# Shaping a minibinder against a Phaeodactylibacter glyoxalase

The target is a glyoxalase from Phaeodactylibacter, or possibly one domain of it. Its site combines several helices with a loop near the start of the chain, and the binder is a helical miniprotein of 64 residues. All structures and binding outcomes described here are computed, and none has been measured.

Target sequence: MTDDQKISIRPEVLTKDIESTPAEHFQNATLRPVLKLQNELLQAVFLHMMDKRKVSFRQQSPQDQAAQIKHSLSKDKRLRFQLLGVVIGQFTTAEYTEFLALEQEAVRRIFTMMAQRLKDGLIKTT

Starting binder: SKEDFLKKYFKSLDEDEQKTFNEAVSKFGGEAKSFEELLIRILQWLDIDLETADKILEEFRKAY

This is the structural model for those sequences.
């Protein structure tokens, strides 16, 4: 699969056309589309890990589910590596170079956005 | 006021979202050429979906 083909399968994420920093560009041009593309897989990986850890996630209150997501994404190293791999695996080589230039900031952003997207996808709202 | 507008849409943020919001203000506050530009950059940095972001921007334009 070429880099162009890899990008072409991503869902469109519409943003306002404004001047931005490299971190903003990477988030809007790469991270947001990739997270949207991988949303269902990220949920599946998370839920499987909850099962492996004997966490009755679906029986938890919405508040406890939110706390569980936050806790697992910060403290479960095996889960973190799996989720990060699902995201990075969709990068082109050029995007991976951009990711490395941002490094710890990009990793923090990935997990912050992922946590919110998992909450939105797995926790029922009223 | 502009501060009241921010309070309306960003007061319910959890701890991590608040850190993300504060980061956006710190990074973009001095670079943004207008409050509307700053608001757009904050919404995008928070990963707010376009529909929600457009609603917030429309309300800002009506108020200011």
């Amino acid at each position: 699969m070429t880099d162009d083909q890899k990008i072409s399968i991503r869902p469109e994420v519409l943003t306002k056309d404004i001047e931005s920093t490299p971190a903003e560009h990477f988030q809007n041009a790469t991270l947001r589309p990739v997270l949207k593309l991988q949303n269902e897989l990220l949920q599946a990986v998370f839920l499987h890990m909850m099962d492996k850890r004997k966490v009755s996630f679906r029986q938890q209150s919405p508040q406890d589910q939110a706390a569980q997501i936050k806790h697992s994404l910060s403290k479960d190293k095996r889960l973190r590596f799996q989720l990060l791999g699902v995201v990075i695996g969709q990068f082109t080589t050029a995007e991976y170079t951009e990711f490395l230039a941002l490094e710890q900031e990009a990793v923090r952003r990935i997990f912050t956005m992922m946590a919110q997207r998992l909450k939105d996808g797995l926790i029922k709202t009223t | 006021s502009k501060e009241d507008f921010l309070k309306k849409y960003f007061k319910s943020l959890d701890e991590d979202e608040q850190k993300t919001f504060n980061e956006a203000v710190s990074k973009f506050g001095g670079e943004a050429k207008s409050f509307e530009e700053l608001l757009i950059r904050i919404l995008q940095w928070l990963d707010i979906d376009l529909e929600t972001a457009d609603k917030i921007l429309e309300e800002f334009r009506k108020a200011y």

On the target, the loop presents L14, T15, K16 and I18, while the helices present E24 and Q27 alongside the basic R32, K36, K70, R108, R109, R117 and K119. Each variant is made from, and compared with, the best design so far, called the working design. Edits always refer to binder residues.

## Around target E24 and L14

For the F28K+R41I variant, predicted affinity declines sharply. In the starting binder, F28 of helix 2 rests against target E24, while R41 of helix 3 forms a salt bridge with that glutamate and lies against target I18. The variant cannot be placed reliably on the target. Losing the aromatic ring, the arginine's charge or both could be responsible.

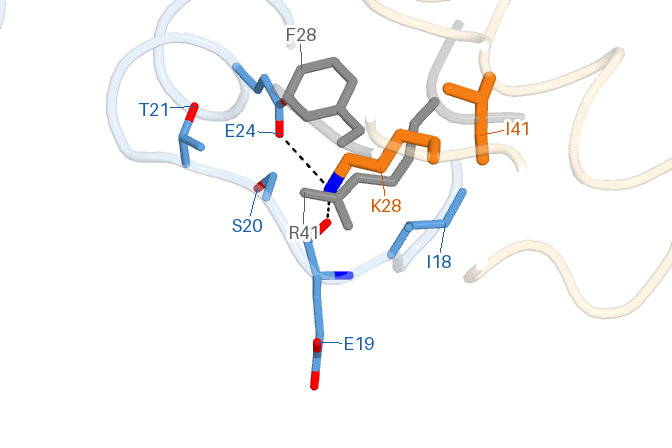
R41I and F28K near target I18 and E24, with old side chains in gray, new ones in orange and target residues in blue. Each close-up shows one of several predicted models, with close polar atoms joined by dashes; a bond that most other predictions lack is treated as absent in the text.

Benchmarked against the working design, K8R+L50I ranks higher for predicted binding. Position 8, in helix 1, makes no lasting contact with either side chain. In helix 4, L50 touches target L14, whereas I50 also reaches target T15, so the branched isoleucine may fit the loop more closely. Although binder K33 loses its salt bridge to target E19, both edits are carried forward.

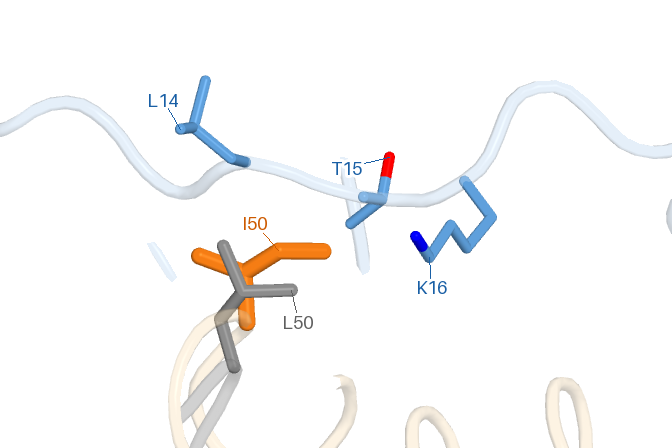
L50I beside target L14, T15 and K16.

The E17F+F28Y+D49N variant is predicted to be a much worse binder than the working design. Beforehand, E17 of helix 2 leans on target Q116, F28 meets target E24, and D49, in the loop after helix 3, grazes target R32. No dependable pose emerges afterwards. Removing acidic groups near a basic surface may be costly, but the edits cannot be separated.

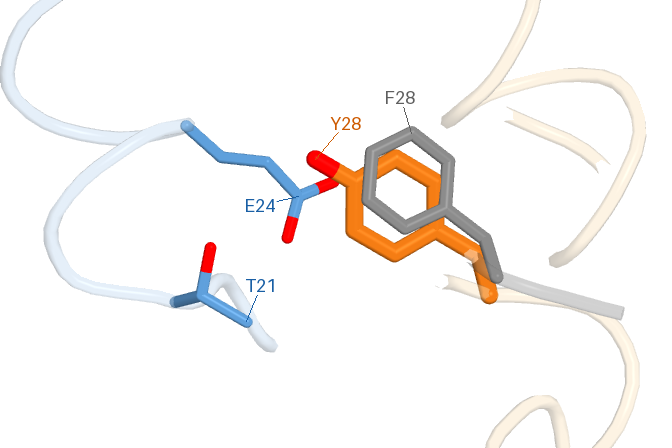
F28Y near target T21 and E24.

## Helices 3 and 4 along the target loop

Swapping in I40Y+Q44S+I50Q is expected to leave binding about as strong. Y40 keeps the isoleucine's contact with target K16 and I18 and adds a hydrogen bond to the K16 backbone. Q44 lies against target T15 and bonds to the same backbone, whereas the shorter S44 bonds to target N28 and R32 instead. Q50 exchanges target T15 for K16. Gains and losses may cancel, and the working design stays.

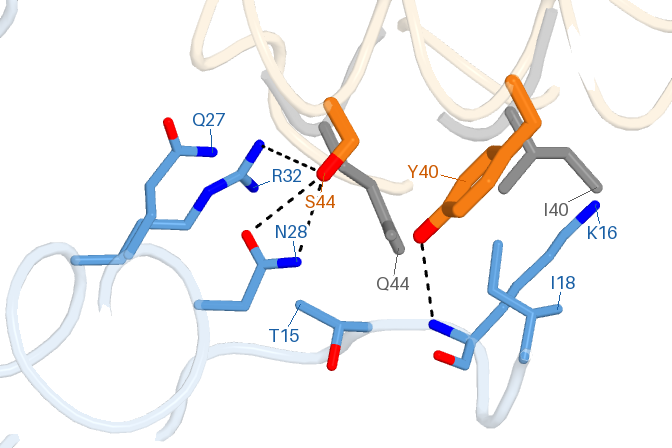
Q44S and I40Y among target T15, K16, I18, N28 and R32.

With A53L+Y64Q, predicted affinity improves. A53 in helix 4 has no steady partner, but leucine reaches target K16, whose long aliphatic stem offers a surface for hydrophobic packing. The terminal residue 64 stays clear of the target before and after. The new packing is the likelier explanation, though it is not tested alone, and the pair joins the working design.

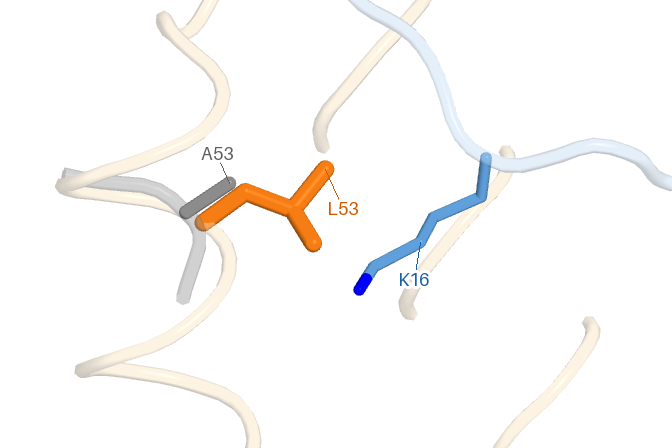
A53L next to target K16.

Against that design, E17M+E23Q+R41M ranks far lower for predicted binding. E17 only brushes target Q116 at this stage, but E23 in helix 2 pairs with target R108, and R41 with target E24. Neutral replacements cannot form these salt bridges, which may be why the model finds no convincing arrangement.

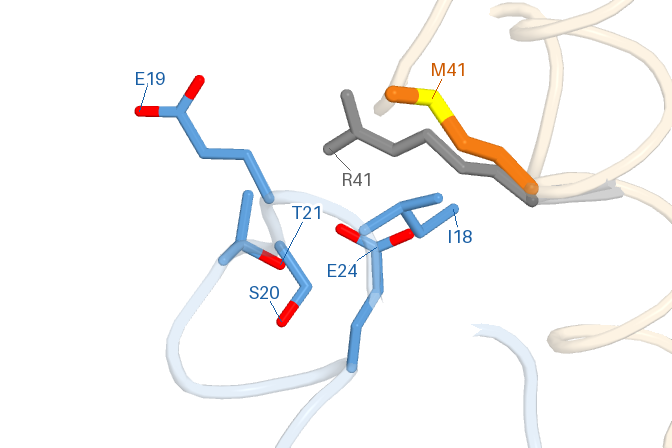
R41M near target I18 and E24, with the variant laid onto the earlier design's pose.

The Q44L+D54Q variant is a worse binder in the prediction. L44 packs against target N28, but lacks the amide with which glutamine bonds to the backbone of target K16. In helix 4, D54 forms a salt bridge with that lysine, while Q54 merely skims target L14. Binder I40 also loses touch with target K16, suggesting a generally looser hold on the loop.

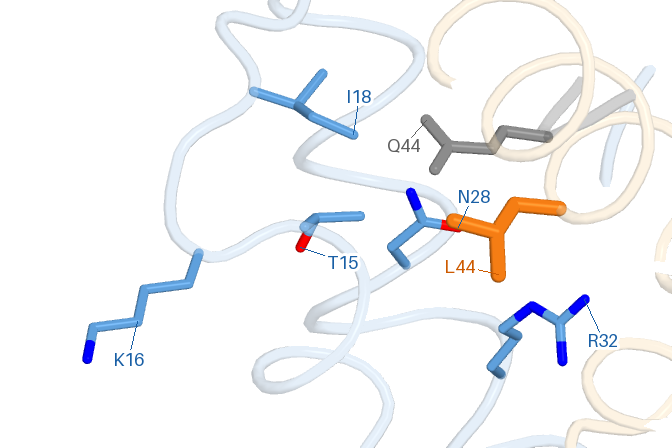
Q44L among target T15, K16, N28 and R32.

## Helix 2 and the adjoining face of helix 3

Introducing D16L+E37V+R41I is expected to weaken binding greatly, and leaves no trustworthy pose. D16 of helix 2 pairs with target K70 and K119, E37 of helix 3 lightly touches target I18, and R41 pairs with target E24. Hydrophobic side chains would leave those target charges without their partners. R41 has now been replaced repeatedly with the same result, though always alongside other edits.

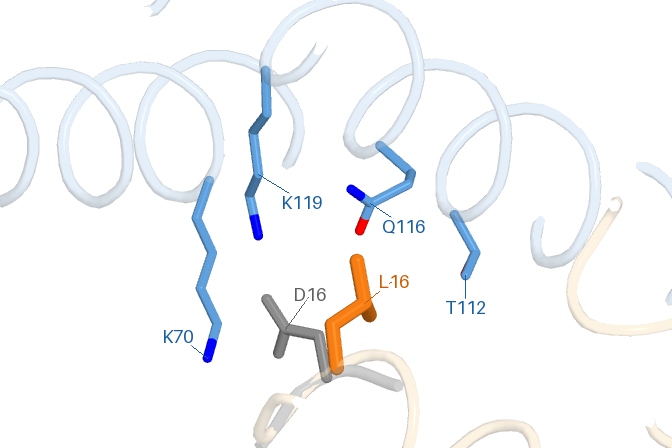
D16L near target K70 and K119, with the variant superposed on the earlier design's pose.

For I40H+D49L, computed affinity falls steeply. I40 covers target K16 and I18, and D49 sits at the edge of target R32, but the variant's position is too uncertain to assign contacts. Since tyrosine was accommodated at 40, a ring alone is unlikely to be the problem. Histidine's polarity or the lost charge at 49 might be.

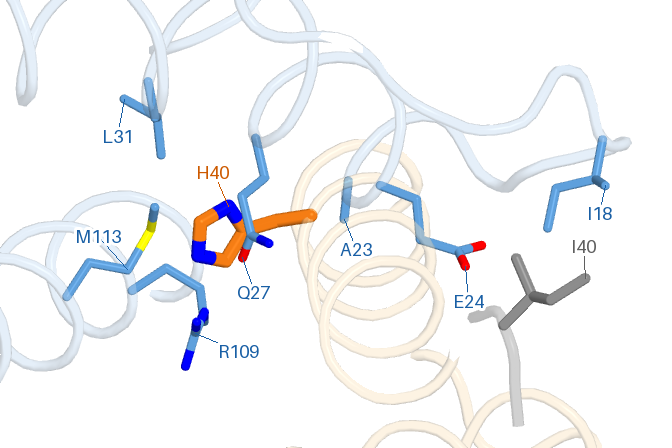
I40H near target I18, A23 and Q27, with the variant overlaid on the earlier design's pose.

Compared with the working design, E17Q+E31I ranks higher for predicted binding, and both edits are kept. Residue 17 still only grazes target Q116, as loop residue 31 does target T21. Elsewhere, binder R41 gains a hydrogen bond to the backbone of target E19, while I40 slips off target I18. The contacts do not clearly explain the gain.

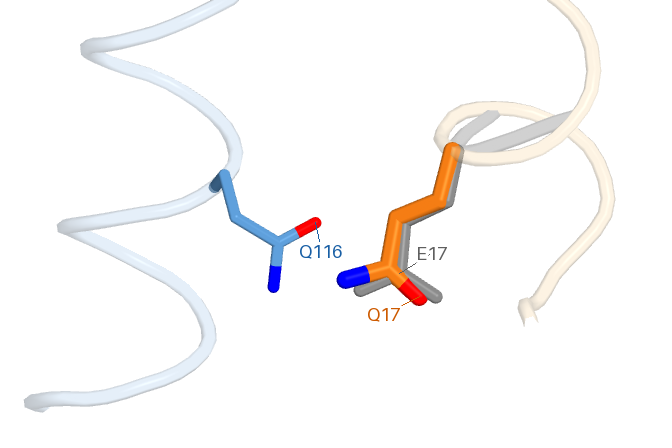
E17Q beside target Q116.

The E23D+F28Y variant is modelled as about as good a binder as the working design, which is retained. E23 reaches target R108 and R109, but the shorter aspartate loses both while remaining near the like-charged target E105. Y28 keeps the contact with target E24 and extends to T21, perhaps compensating. Tyrosine can therefore be accommodated here, which points toward the other edits in E17F+F28Y+D49N.

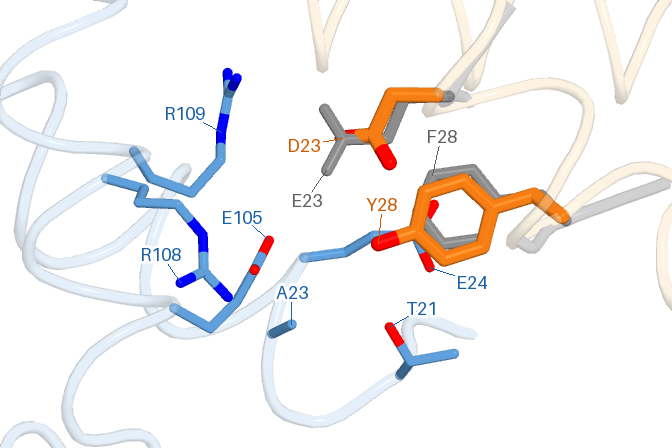
F28Y and E23D with target T21, E24, E105, R108 and R109.

## The centre of the interface and its flanks

Swapping in R41S+W45D+D47E is predicted to make a far weaker binder. W45 in helix 3 lies against target A23, E24, Q27 and R109. Just beyond it, loop residue D47 pairs with target R32 and R117 and touches M113. The variant has no credible pose. Removing the broad indole together with the links from R41 to target E19 and E24 plausibly dismantles the centre, so little can be inferred about D47E itself.

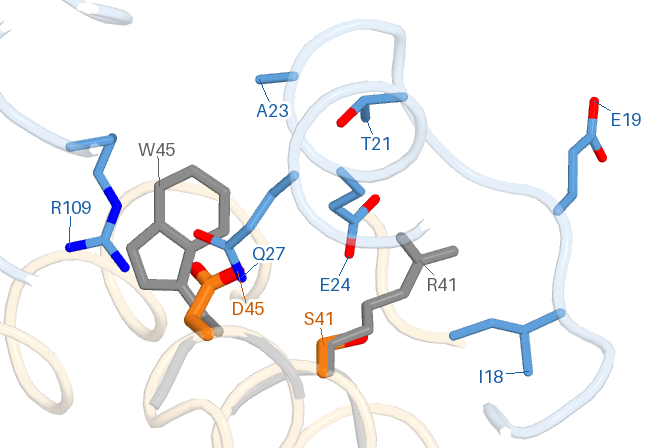
W45D and R41S near target I18, E24, Q27 and R109, with the variant set onto the earlier design's pose.

With F10Y+Q44N, predicted affinity declines. Residue 10 in helix 1 has no steady contact in either form. Asparagine keeps the amide at 44 but is a carbon shorter, and it loses target T15 and the K16 backbone. Its own backbone still bonds to target Q27, and now to R32. Glutamine's reach seems useful, although the earlier serine variant suggests that its loss can be offset.

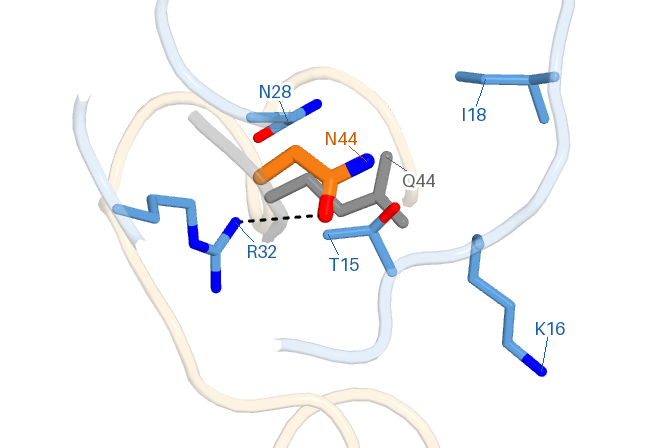
Q44N among target T15, K16, N28 and R32.

Benchmarked against the working design, E23D+F28R ranks lower for predicted binding. D23 again loses the target arginines, while R28 stays against target E24 and adds a salt bridge to it. This variant differs from E23D+F28Y only at 28, so tyrosine is favored over arginine in that setting. An extra charge pair may be worth little where binder R41 already serves the same glutamate.

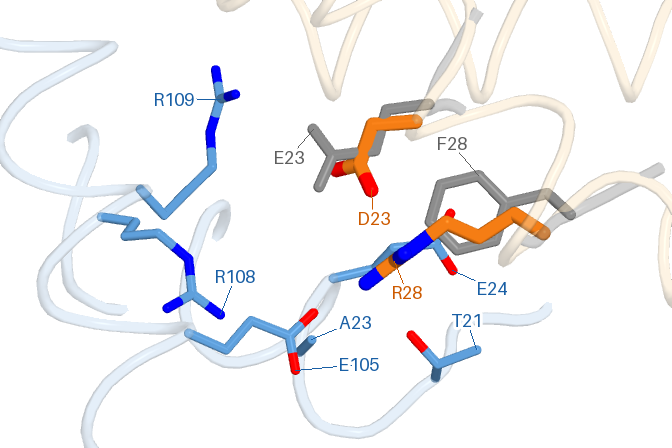
F28R and E23D with target E24, E105, R108 and R109.

The F28W+Q44S+L53F variant is predicted to be a much worse binder. W28 adds contact with target T21 and a hydrogen bond to target E24, and F53 meets target K16 as leucine did. S44 gives up target T15 and the K16 backbone, this time without side-chain bonds to target N28 and R32, and binder I50 also leaves T15. A looser grip on the loop or poorly fitting rings may contribute, but the contacts hardly account for so large a drop.

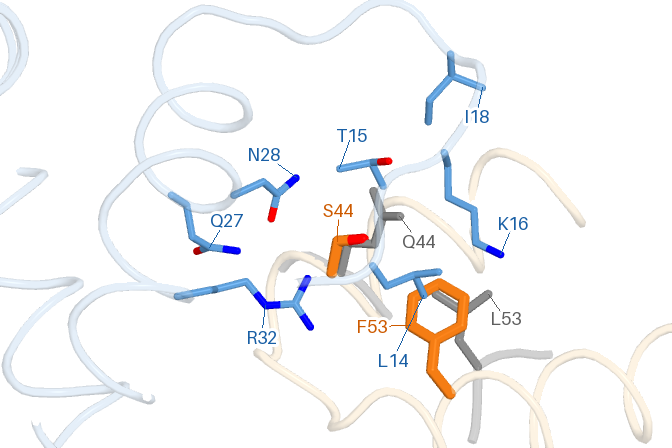
Q44S and L53F near target L14, T15, K16 and Q27.

## The loop between helices 3 and 4

Introducing D47Q+D54N is expected to weaken binding severely, and no reliable complex is obtained. D47 normally pairs with target R32 and R117, and D54 with target K16. Amides can still form hydrogen bonds but carry no charge, so the result suggests that at least one of these carboxylates matters.

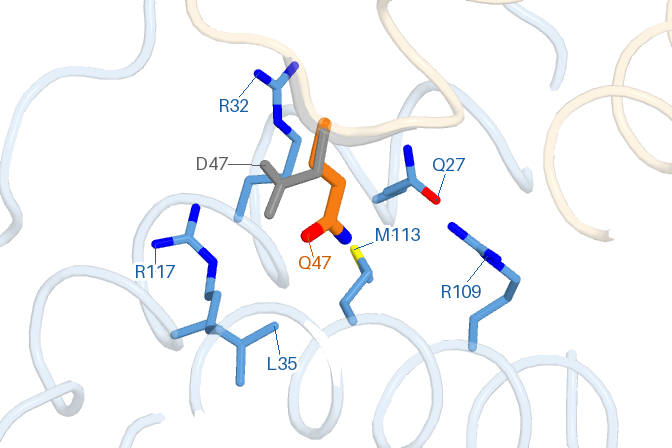
D47Q near target R32, M113 and R117, with the variant laid onto the earlier design's pose.

For D47W+D49Q, computed affinity declines. W47 spreads over target R32, R109, T112, M113 and Q116, but forfeits the aspartate's salt bridges. Q49, like D49, scarcely meets target R32. The wider packing apparently does not make up for the negative charge removed from this loop.

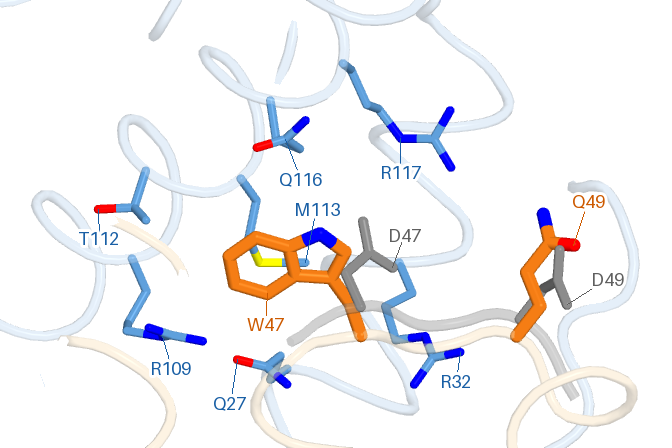
D47W and D49Q with target R32, R109, M113, Q116 and R117.

Against the working design, K27Q+L43T+D49E ranks higher for predicted binding, and the edits are adopted. Binder residue 27 in helix 2 gives up its salt bridge to target E105, and residue 43 in helix 3 remains out of contact. E49 keeps the aspartate's charge and, being longer, forms a salt bridge with target K36. Binder K33 regains target E19, and I40 regains target I18. The link to K36 is a plausible source of the gain, though it is not isolated.

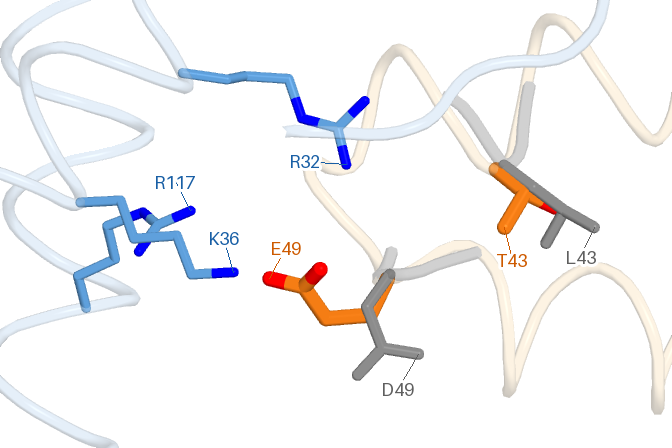
D49E and L43T with target R32, K36 and R117.

## What the target asks of a binder

The best design overall carries K8R, E17Q, K27Q, E31I, L43T, D49E, L50I, A53L and Y64Q. It is predicted to bind far better than the starting binder, with a confidently modelled interface.

Final binder: SKEDFLKRYFKSLDEDQQKTFNEAVSQFGGIAKSFEELLIRITQWLDIEIETLDKILEEFRKAQ

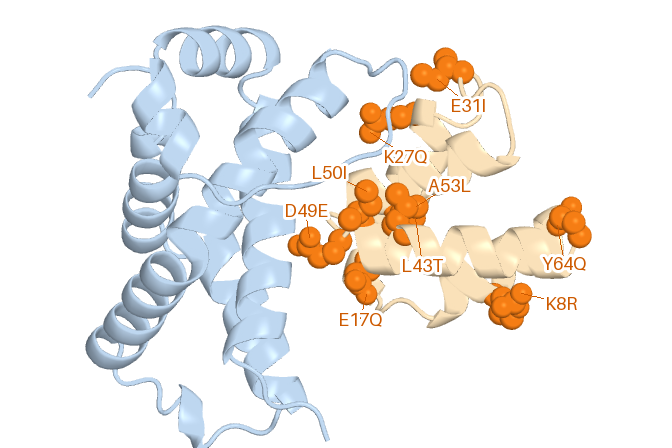
The final complex, with the target in pale blue, the binder in pale orange and side chains that differ from the start as orange spheres.

The predictions favor a centre built on binder W45, against target A23, E24, Q27 and R109, with R41 pairing with target E24 and F28, or possibly tyrosine, alongside. Along the target loop, they favor hydrophobic side chains at binder positions 40, 50 and 53, and a glutamine at 44 long enough to reach the backbone of target K16.

Around this centre, the favored designs answer the target's basic residues with acids. Binder D47 meets target R32 and R117, E49 meets target K36, and D54 meets target K16. At the other end, binder D14 meets target K119, D16 meets target K70 and K119, and E23 meets target R108, although shortening E23 is tolerated alongside Y28.

The changes to avoid, in these predictions, are replacing R41, removing the charge at 47, 49 or 54, and substituting a residue at 44 that lets go of the loop without compensation. Added bulk or an added salt bridge does not by itself ensure better predicted binding. Because every variant combines edits, these preferences rest on recurring patterns and are less certain for any single position.